# Mutations in an antibody Fv against a GCR1-like domain protein

The target is a transcription activator GCR1-like domain-containing protein from the leotiomyceta group of fungi, and the sequence used may be just one domain of it.

Target sequence: MAANILSQYSGFQHDPNAPILEEFQRLAALRGWKAGSKRYKTTLRTCLQAESRELFRSDGRLDALQQLCRDVGVHPTPETITSCRKALQNVNVNIIDLIDSRRCGSAVETFRTRVALRNYSKMQGKIYPKQWAKSDDAIRNLLIRMW

The binder is an antibody Fv, and its starting sequence is: VH: DVQLQESGPSLVKPSQTLSLTCSVTGDTRGIGGWSWIRKFPGNRLEYMGFVNILDSTAYNPSLKSRISITRDTSKNQYYLDLNSVTTEDTATYYCANALLEYWGQGTLVTVSA VL: DIVLTQSPATLSVTPGNSVSLSCRASQSILNFLHWYQQKSHESPRLLIKYATKRMSGIPSRFSGSGSGTDFTLSINSVETEDFGMYFCQQSYSLNLTFGGGTKLEIK

In silico complex, binder last:
Amino acid sequence: MAANILSQYSGFQHDPNAPILEEFQRLAALRGWKAGSKRYKTTLRTCLQAESRELFRSDGRLDALQQLCRDVGVHPTPETITSCRKALQNVNVNIIDLIDSRRCGSAVETFRTRVALRNYSKMQGKIYPKQWAKSDDAIRNLLIRMW
Amino acid sequence: DVQLQESGPSLVKPSQTLSLTCSVTGDTRGIGGWSWIRKFPGNRLEYMGFVNILDSTAYNPSLKSRISITRDTSKNQYYLDLNSVTTEDTATYYCANALLEYWGQGTLVTVSA
Amino acid sequence: DIVLTQSPATLSVTPGNSVSLSCRASQSILNFLHWYQQKSHESPRLLIKYATKRMSGIPSRFSGSGSGTDFTLSINSVETEDFGMYFCQQSYSLNLTFGGGTKLEIK
């Protein structure tokens, strides 16, 4: 079971079924971390990396890629790894929304353009660290295009 | 079913700071930012700016030197401060979520001596 | 700033007839155009997002079309509750801007 970094903080009652950024903000408020501080940014990055690990490990697994296609509304579901990857390369979706759909079943909105996704992400505060998005994980093209 | 309610003074003197509060009730899950918009006499709408869940802001360039939008997550409130007001700042002020899907009822603020 | 020009400024219509409202952007905004209705003493209500996506609870007589610089809100068979102001708004830039509005009134 992947360790949930938020559950490791004494005095914080983490809800694993709540949206990840709302839980992080509750923790940050409890601990007095100011937005923009090094502690805040580093902990947020680590938290998002841990929550997104399964999304990044979908590459090379047909059933995991097929589920990702269904999650983002690719229909009909492609039957091969190659066709799943091809279908996903043109999907614009926020990675934090994908994390939350797995956590609490929230809806995942897709966007026609990368500009729409970027503006949505900034207005909603759903920014995923670019350094981590460049890793060689299962949905690389999808994740890289969402920043 | 998110409800937003603006509160604050209805009359402000020129050169003072206009300060408004938006109180949010209901289910805010998935809402990551909050905006202020104003409507001038004559039905012209002006976007003022937003603050998001990471406390990042973007402001209308015409207001950038005078505006501050902040929030308090423990109270589910967010705030507008507009410095050095003039009679041209008389408007109905609305709070909304950042995507402008849910709006408050609006509050008329008159700036006059 | 991205300027949105709405026309006509006022549109008089007999209920049951159909109308089209125009919004023109000063530069391409792709599909980042949204339509609002505001009745007297009410807050704006989002009707259409991203040029064509009707919001939940909005009657099917409302539809949006267009992309780039030219956008249209269509109301088929106008009902008496539809009278009021209509605004377009762009989100292509984070400096969001609104059109000047079209007043839909009873003929």
């Amino acid at each position: 079971m992947a360790a949930n970094i938020l559950s490791q903080y004494s005095g914080f009652q983490h809800d694993p079924n709540a949206p990840i950024l709302e839980e992080f903000q509750r923790l940050a408020a409890l601990r007095g971390w100011k937005a923009g501080s090094k502690r805040y940014k580093t902990t947020l990055r680590t938290c998002l990396q841990a929550e997104s690990r399964e999304l990044f490990r979908s590459d090379g697994r047909l059933d995991a890629l097929q589920q990702l296609c269904r999650d983002v509304g690719v229909h009909p579901t492609p039957e091969t790894i190659t066709s799943c990857r091809k279908a996903l390369q043109n999907v614009n979706v926020n990675i934090i929304d994908l994390i939350d759909s797995r956590r609490c079943g929230s809806a995942v909105e897709t966007f026609r353009t990368r500009v729409a996704l970027r503006n949505y992400s900034k207005m909603q505060g759903k920014i995923y660290p670019k350094q981590w998005a460049k890793s060689d994980d299962a949905i690389r093209n999808l994740l890289i295009r969402m920043w | 079913d998110v409800q937003l309610q603006e509160s604050g003074p209805s009359l402000v003197k020129p050169s003072q700071t206009l300060s408004l509060t938006c109180s949010v009730t209901g289910d805010t899950r998935g809402i990551g930012g909050w905006s202020w918009i104003r409507k001038f006499p004559g039905n012209r709408l002006e976007y003022m700016g937003f603050v998001n869940i990471l406390d990042s802001t973007a402001y209308n360039p015409s207001l950038k030197s005078r505006i501050s939008i902040t929030r308090d997550t423990s109270k589910n409130q967010y705030y507008l401060d507009l410095n050095s007001v003039t009679t041209e700042d008389t408007a109905t002020y609305y709070c909304a979520n950042a995507l402008l899907e849910y709006w408050g009822q609006g509050t008329l603020v008159t700036v006059s001596a | 700033d991205i300027v949105l020009t709405q026309s006509p400024a006022t549109l008089s219509v007999t209920p049951g007839n159909s109308v089209s409202l125009s919004c023109r952007a000063s530069q391409s905004i792709l599909n980042f155009l949204h339509w609002y209705q505001q009745k007297s003493h009410e807050s704006p209500r989002l009707l259409i997002k991203y040029a064509t996506k009707r919001m939940s609870g909005i009657p099917s007589r409302f539809s949006g079309s267009g992309s780039g610089t030219d956008f249209t809100l269509s109301i088929n068979s106008v009902e008496t509750e539809d009278f009021g102001m209509y605004f377009c708004q762009q989100s292509y830039s984070l400096n969001l801007t609104f059109g000047g509005g079209t007043k839909l009134e009873i003929k």

Residues are numbered sequentially along each chain, not by an antibody numbering scheme. The target's site combines a helix bearing Leu21, Glu22 and Gln25, another running from Val115 to Gln124, and nearby loops that include Glu109, Arg112 and Gly125. The heavy chain meets the first helix, and both chains share the second.

All structures and binding effects here come from computation, not measurement. Each mutant is built on and compared with the baseline, the best design so far.

## Heavy-chain Gly30 to Ala and Leu99 to Arg, light-chain Leu94 to Ser

The backbone of heavy-chain Gly30 hydrogen-bonds to the target's Glu22 and Gln124. Heavy-chain Leu99 rests on Tyr120 and Gln124, and light-chain Leu94 on Asn119, Lys122 and Met123. The binder with all three mutations should bind far less avidly than the baseline, and it is dropped. No reliable bound structure emerges. Replacing two interface leucines with polar residues is a plausible cause, but the mutations cannot be judged separately.

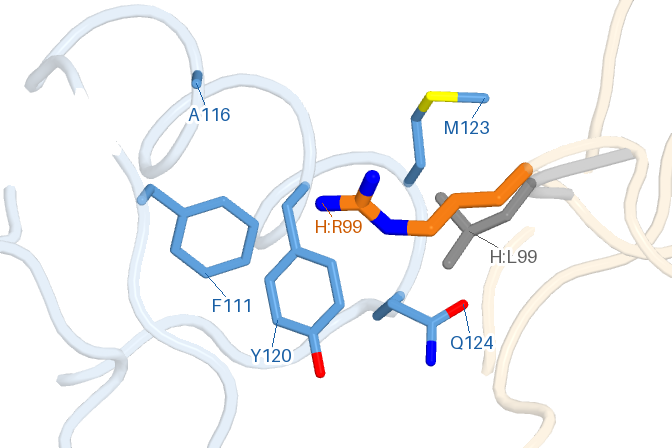
Heavy-chain Leu99 to Arg, laid onto the earlier design's pose near Tyr120, Met123 and Gln124, with the old side chain gray, the new one orange and target residues blue. Each close-up shows one of several predicted models, with close polar atoms joined by dashes; some don't hold up in repeat predictions, and the text doesn't count them.

## Heavy-chain Thr28 to Lys

Thr28, in CDR-H1, only grazes the target's Glu22. In the Lys28 mutant, the predicted bond with the target is stronger, and it becomes the baseline. Lysine also only grazes Glu22, but heavy-chain Arg29 now meets Pro19 and heavy-chain Asn52 meets Gln124. A small loop adjustment or longer-range attraction to the glutamate may be responsible.

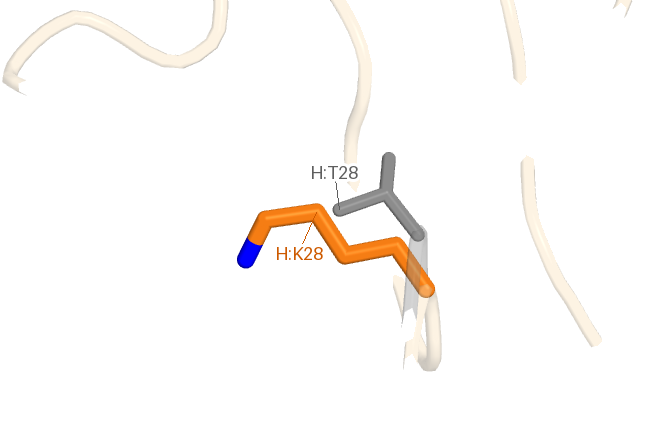
Heavy-chain Thr28 to Lys, with no target residue close enough to be drawn.

## Light-chain Asn31 to Tyr

Asn31, in CDR-L1, brushes the target's Arg112. With tyrosine here, the binder's predicted hold is about the same, so the baseline stays. Tyr31 lies against Arg112 and hydrogen-bonds to its backbone. These added contacts do not explain the unchanged result.

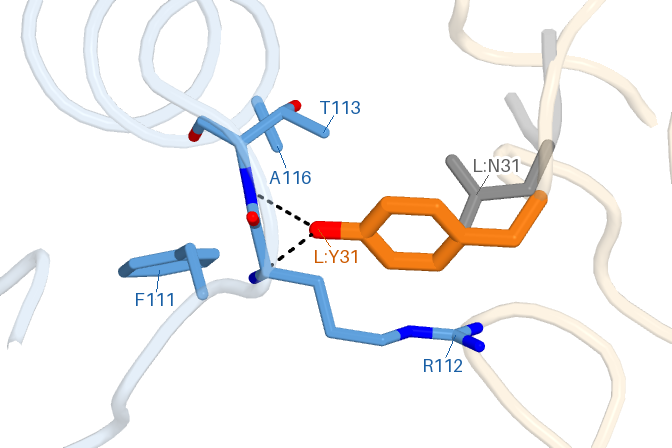
Light-chain Asn31 to Tyr, beside the target's Phe111, Arg112, Thr113 and Ala116.

## Heavy-chain Gly32 to Phe, light-chain Phe32 to Tyr

Heavy-chain Gly32 makes only faint contact with the target's Met123, Gln124 and Gly125, while light-chain Phe32 rests on Val115 and Ala116. This double mutant's computed binding is stronger than the baseline's, and both mutations are carried forward.

Heavy-chain Phe32 lies against Pro19, Leu21, Glu22, Gln124 and Lys126. Light-chain Tyr32 keeps Ala116 and hydrogen-bonds to the Arg112 backbone, while light-chain Tyr50 gains a hydrogen bond to Glu109. Filling the space beside a glycine with a nonpolar ring is an attractive explanation, although neither mutation is tested alone.

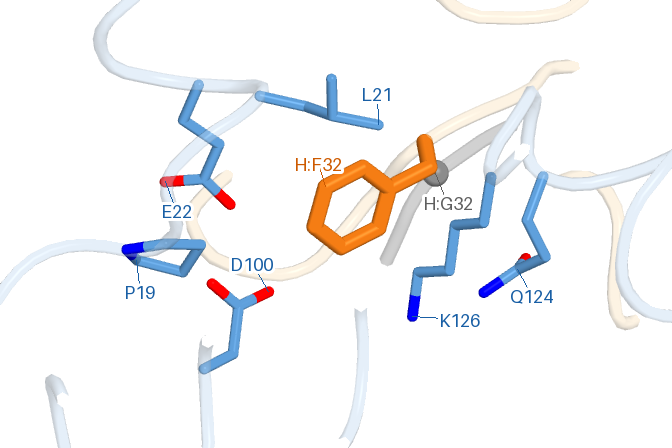
Heavy-chain Gly32 to Phe, among the target's Pro19, Leu21, Glu22, Gln124 and Lys126.

## Heavy-chain Phe50 to Met

Phe50, in CDR-H2, sits against the target's Lys122 and Met123. The binder with Met50 should bind less avidly, and the baseline is kept. Methionine reaches the same residues, but heavy-chain Ile53 loses its backbone hydrogen bond to Gln25, and heavy-chain Asn52 loses Gln124. The rigid ring may brace the loop better than a flexible side chain does.

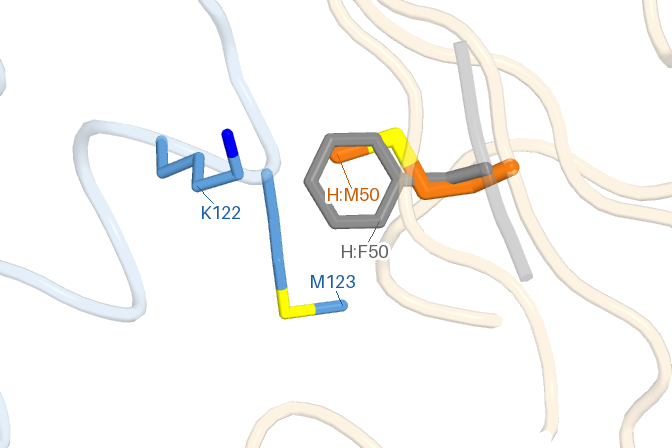
Heavy-chain Phe50 to Met, beside the target's Lys122 and Met123.

## Heavy-chain Leu99 to Ile, light-chain Leu94 to Ile

Heavy-chain Leu99 contacts the target's Tyr120 and Gln124, and light-chain Leu94 now contacts Asn119 and Met123. In the double isoleucine mutant, the predicted bond is much weaker, so both leucines stay.

Ile99 loses Tyr120 and scarcely reaches Gln124, while Ile94 trades Asn119 for Lys122. Isoleucine is as hydrophobic as leucine but branches nearer the backbone, which suggests that shape matters at one or both positions.

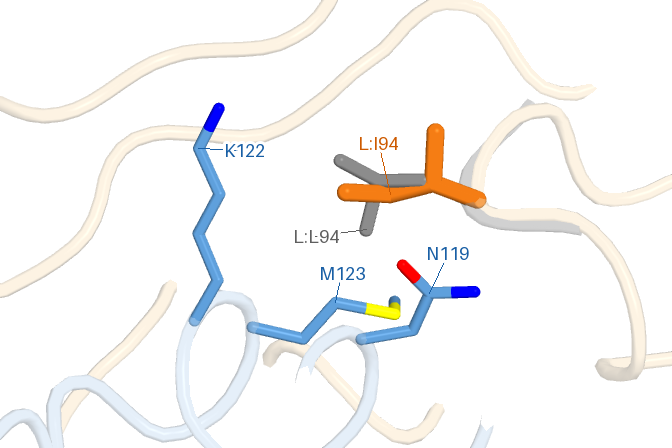
Light-chain Leu94 to Ile, beside the target's Asn119, Lys122 and Met123.

## Heavy-chain Asp55 to Gly

Asp55, in CDR-H2, touches the target's Ala35. With glycine, the modelled hold is neither appreciably tighter nor looser, and the baseline stays. Gly55 has no lasting target contact, so the contact with Ala35 seems to contribute little.

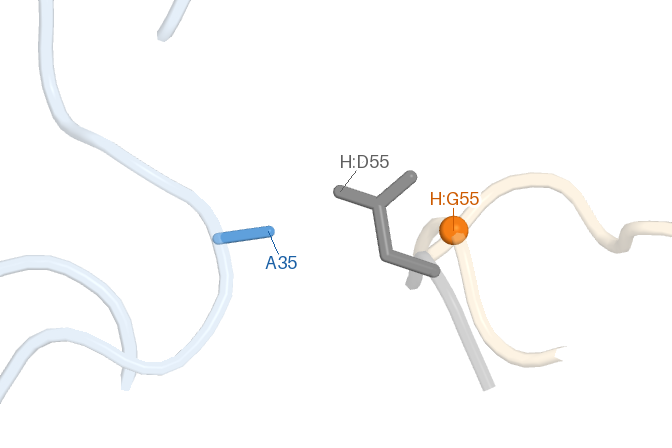
Heavy-chain Asp55 to Gly, beside the target's Ala35.

## Heavy-chain Asn52 to His and Asp55 to Asn

Asn52 hydrogen-bonds to the backbone of the target's Lys122 and nestles against Gln124 and Gly125, while Asp55 touches Ala35. This mutant's predicted binding is far weaker than the baseline's, and it is set aside. Its position on the target is uncertain. Since position 55 tolerates losing its side chain, the bulkier histidine at 52 is the likelier cause, though it is not isolated.

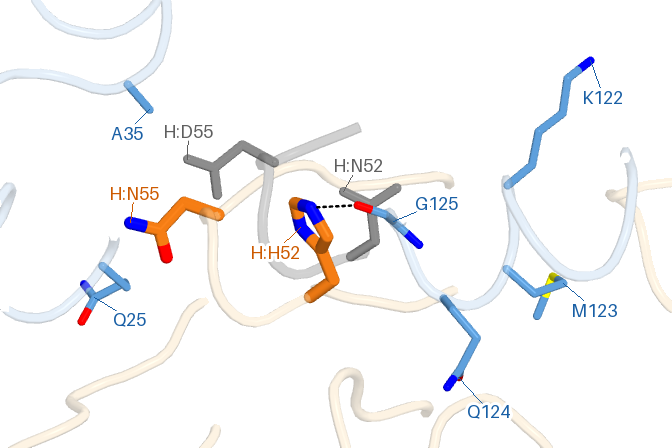
Heavy-chain Asn52 to His and Asp55 to Asn, near the target's Gln25, Ala35 and Lys122 through Gly125.

## Heavy-chain Asp55 to Gln

Here the aspartate beside the target's Ala35 becomes a longer, neutral residue. The binder with Gln55 should bind about as avidly as the baseline, which is retained. Glutamine keeps the Ala35 contact. Together with the glycine mutant, this suggests that the position needs no negative charge.

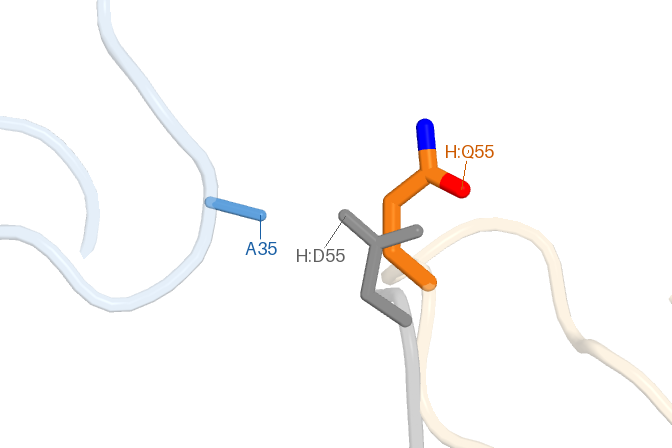
Heavy-chain Asp55 to Gln, beside the target's Ala35.

## Heavy-chain Asn52 to Asp

This mutation turns the amide that bonds to the target's Lys122 backbone into a carboxylate of nearly the same shape. In the Asp52 mutant, the computed bond with the target is much weaker, so asparagine stays.

No dependable binding arrangement is found. An aspartate side chain cannot donate a hydrogen bond to a backbone carbonyl, and its charge is costly to bury. With the histidine result, this suggests a need for a compact, neutral donor.

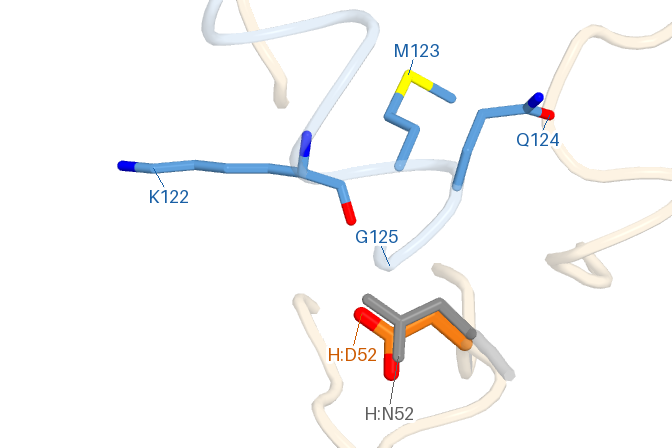
Heavy-chain Asn52 to Asp, beside the target's Lys122, Met123, Gln124 and Gly125.

## Heavy-chain Arg29 to Leu

Arg29, in CDR-H1, makes slight contact with the target's Glu22. Leucine gives a looser predicted hold and is not kept. It lies against Pro19 and Glu22, but heavy-chain Phe32 loses Pro19 and heavy-chain Asn52 loses Gln124. Removing a positive charge near the glutamate may cost more than the new packing returns.

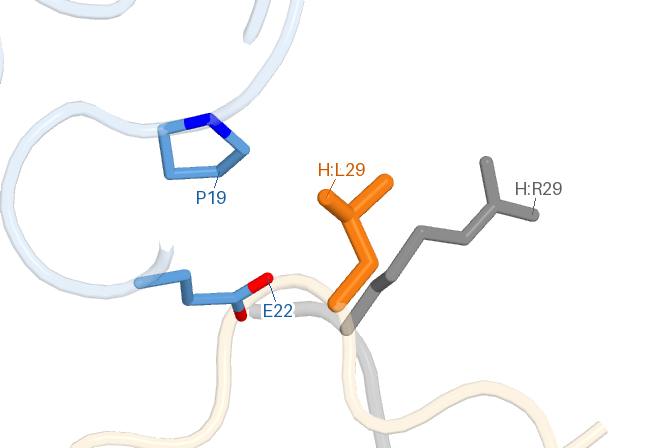
Heavy-chain Arg29 to Leu, beside the target's Pro19 and Glu22.

## Heavy-chain Leu54 to Val, light-chain Tyr32 to Arg

Heavy-chain Leu54 contacts the target's Leu44 and Gly125. Light-chain Tyr32 rests on Ala116 and bonds to the Arg112 backbone. This mutant's predicted binding is far weaker than the baseline's, and neither mutation is kept.

The complex cannot be modelled with confidence. Valine may be too short to reach Leu44, or the new arginine may be repelled by Arg112, and the paired result cannot distinguish these.

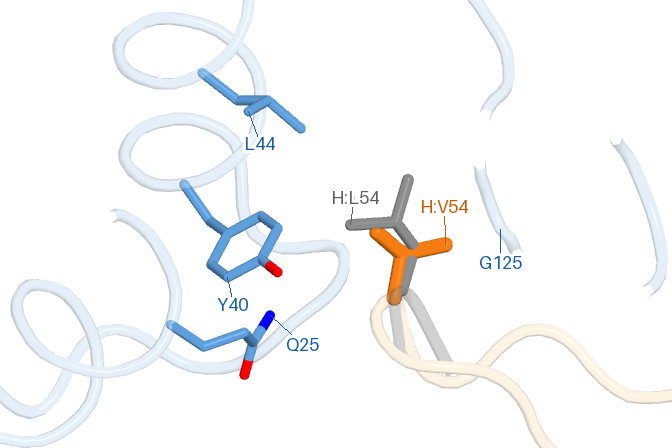
Heavy-chain Leu54 to Val, near the target's Gln25, Tyr40, Leu44 and Gly125.

## Heavy-chain Ile53 to Leu

Ile53, in CDR-H2, fits against the target's Leu21, Glu22 and Gln25, and its backbone hydrogen-bonds to Gln25. The binder with Leu53 should bind less avidly, so isoleucine stays.

Leucine keeps Leu21 and Gln25 but loses Glu22 and the hydrogen bond. Heavy-chain Gly30 also loses its bond to Glu22, and heavy-chain Leu54 loses Leu44. Isoleucine's branching probably helps seat both loops.

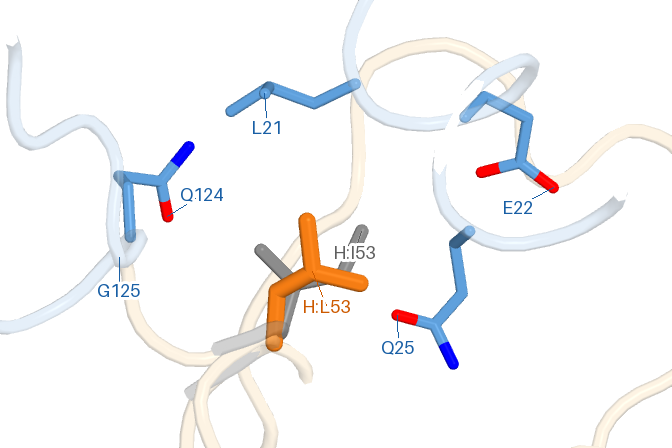
Heavy-chain Ile53 to Leu, among the target's Leu21, Glu22, Gln25, Gln124 and Gly125.

## Heavy-chain Ala58 to Gln, light-chain Asn31 to Tyr and Tyr92 to Asn

Heavy-chain Ala58 has no persistent target contact. Light-chain Asn31 lies against the target's Arg112, and the backbone of light-chain Tyr92 bonds to Asn119. In this triple mutant, the predicted bond is stronger, and it becomes the baseline.

Gln58 likewise makes no lasting contact, Asn92 preserves the backbone bond, and Tyr31 lies against Arg112 and bonds to its backbone. Light-chain Tyr32 switches its hydrogen bond to Thr113. Light-chain Tyr50 leaves Glu109 for Phe111, and light-chain Lys53 forms a salt bridge with Glu109. This rearrangement may underlie the gain, but no single mutation can be credited, and Tyr31 alone made little difference earlier.

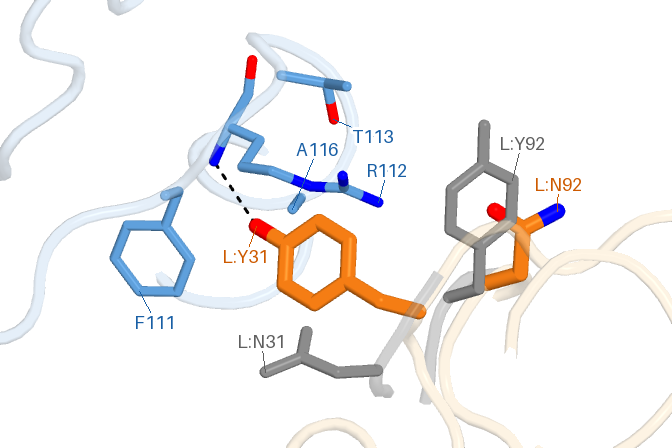
Light-chain Asn31 to Tyr and Tyr92 to Asn, with the target's Phe111, Arg112, Thr113 and Ala116.

## Heavy-chain Arg29 to Tyr

In this baseline, Arg29 rests on the target's Pro19. With tyrosine, the expected hold is looser, and arginine stays. Tyr29 hydrogen-bonds to Asp15 and covers Ala18, Pro19 and Glu22, so its contacts do not explain the loss. Like leucine, it removes a positive charge near acidic target residues, which may be the shared cost.

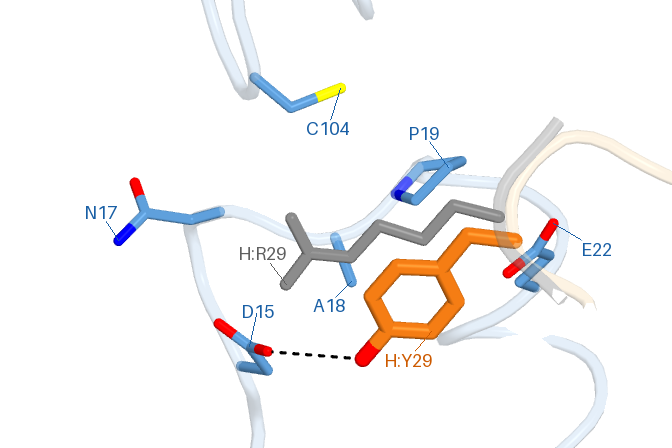
Heavy-chain Arg29 to Tyr, near the target's Asp15, Ala18, Pro19 and Glu22.

## Light-chain Tyr31 to Glu

Tyr31 lies along the target's Arg112 and bonds to its backbone. The Glu31 mutant's computed binding is about on par with that of the baseline, which is retained. Glutamate forms a salt bridge with Arg112, and light-chain Tyr32 takes over the backbone bond while releasing Thr113. One way of engaging the arginine apparently substitutes for another.

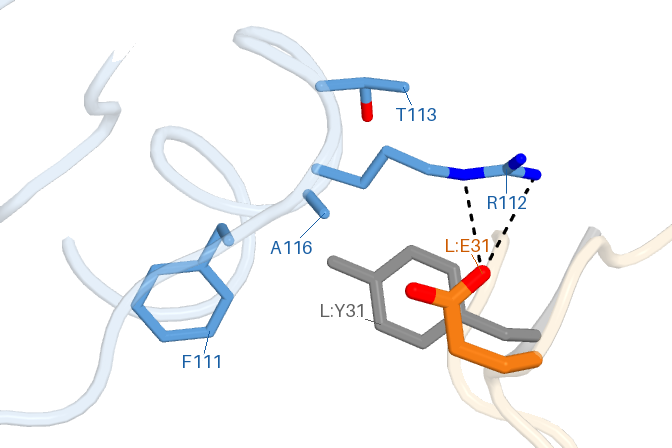
Light-chain Tyr31 to Glu, beside the target's Phe111, Arg112, Thr113 and Ala116.

## Light-chain Tyr32 to Val

Tyr32 hydrogen-bonds to the target's Thr113 and rests on Ala116. The binder with Val32 should bind more avidly, and it becomes the baseline.

Valine only skims Ala116, but light-chain Leu30 now reaches Thr113, and light-chain Tyr31 reaches Thr113 and Ala116. With tyrosine at position 31, a smaller neighbor probably lets the loop settle closer to the target.

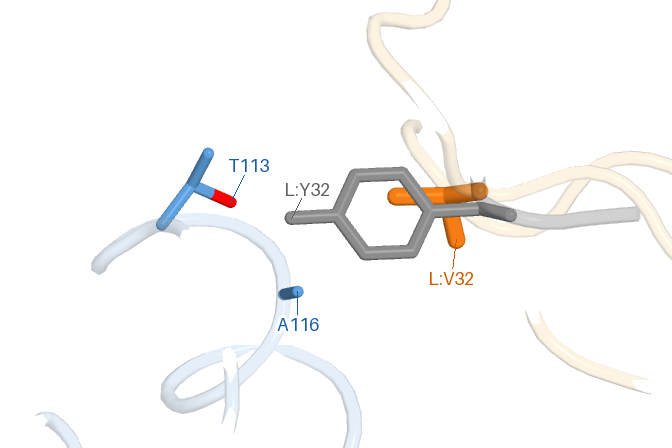
Light-chain Tyr32 to Val, beside the target's Thr113 and Ala116.

## The resulting design

The Val32 mutant is the best design overall. It carries heavy-chain Lys28, Phe32 and Gln58 and light-chain Tyr31, Val32 and Asn92. Its interface is modelled with confidence, and it is predicted to bind far more strongly than the starting design.

Final sequence: VH: DVQLQESGPSLVKPSQTLSLTCSVTGDKRGIFGWSWIRKFPGNRLEYMGFVNILDSTQYNPSLKSRISITRDTSKNQYYLDLNSVTTEDTATYYCANALLEYWGQGTLVTVSA VL: DIVLTQSPATLSVTPGNSVSLSCRASQSILYVLHWYQQKSHESPRLLIKYATKRMSGIPSRFSGSGSGTDFTLSINSVETEDFGMYFCQQSNSLNLTFGGGTKLEIK

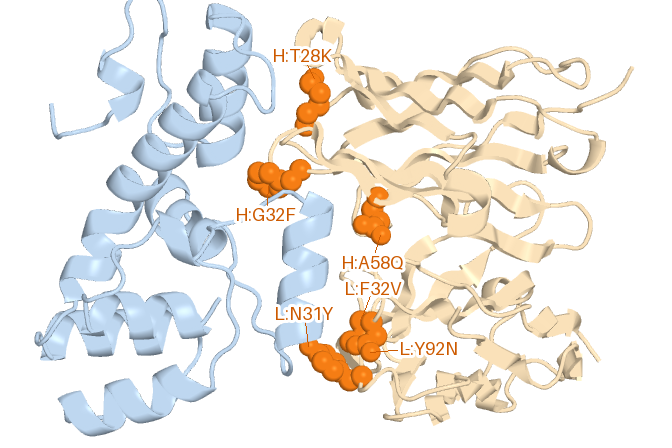
The whole final complex, with the target pale blue, the binder pale orange and the side chains that differ from the start as orange spheres.

## What the target wants from a binder

The predictions favor a closely fitted CDR-H2. Heavy-chain position 50 prefers an aromatic ring against the target's Lys122 and Met123, position 52 a small neutral amide for the Lys122 backbone, and position 53 isoleucine against Leu21, Glu22 and Gln25. Even Met50, Asp52 and Leu53, which resemble the originals, are best avoided. Position 55 accepts glycine or glutamine.

In CDR-H1, the predictions favor positive residues at 28 and 29, near the target's Glu22, and disfavor leucine or tyrosine at 29. Heavy-chain Phe32 usefully spans Pro19, Leu21 and Gln124, though it is tested only in a pair. The leucines at heavy-chain 54 and 99 and light-chain 94 are worth preserving on similar evidence, since every combination that replaces any of them is predicted to bind far more weakly.

On the light chain, the favored design has tyrosine at 31 against the target's Arg112, with small, nonpolar valine beside it at 32. It retains backbone bonds from positions 91 and 92 to Asn119, and salt bridges from Lys49 and Lys53 to Glu109. Throughout, the predictions favor side chains whose shape and charge suit the whole loop's fit over those that simply add contacts of their own.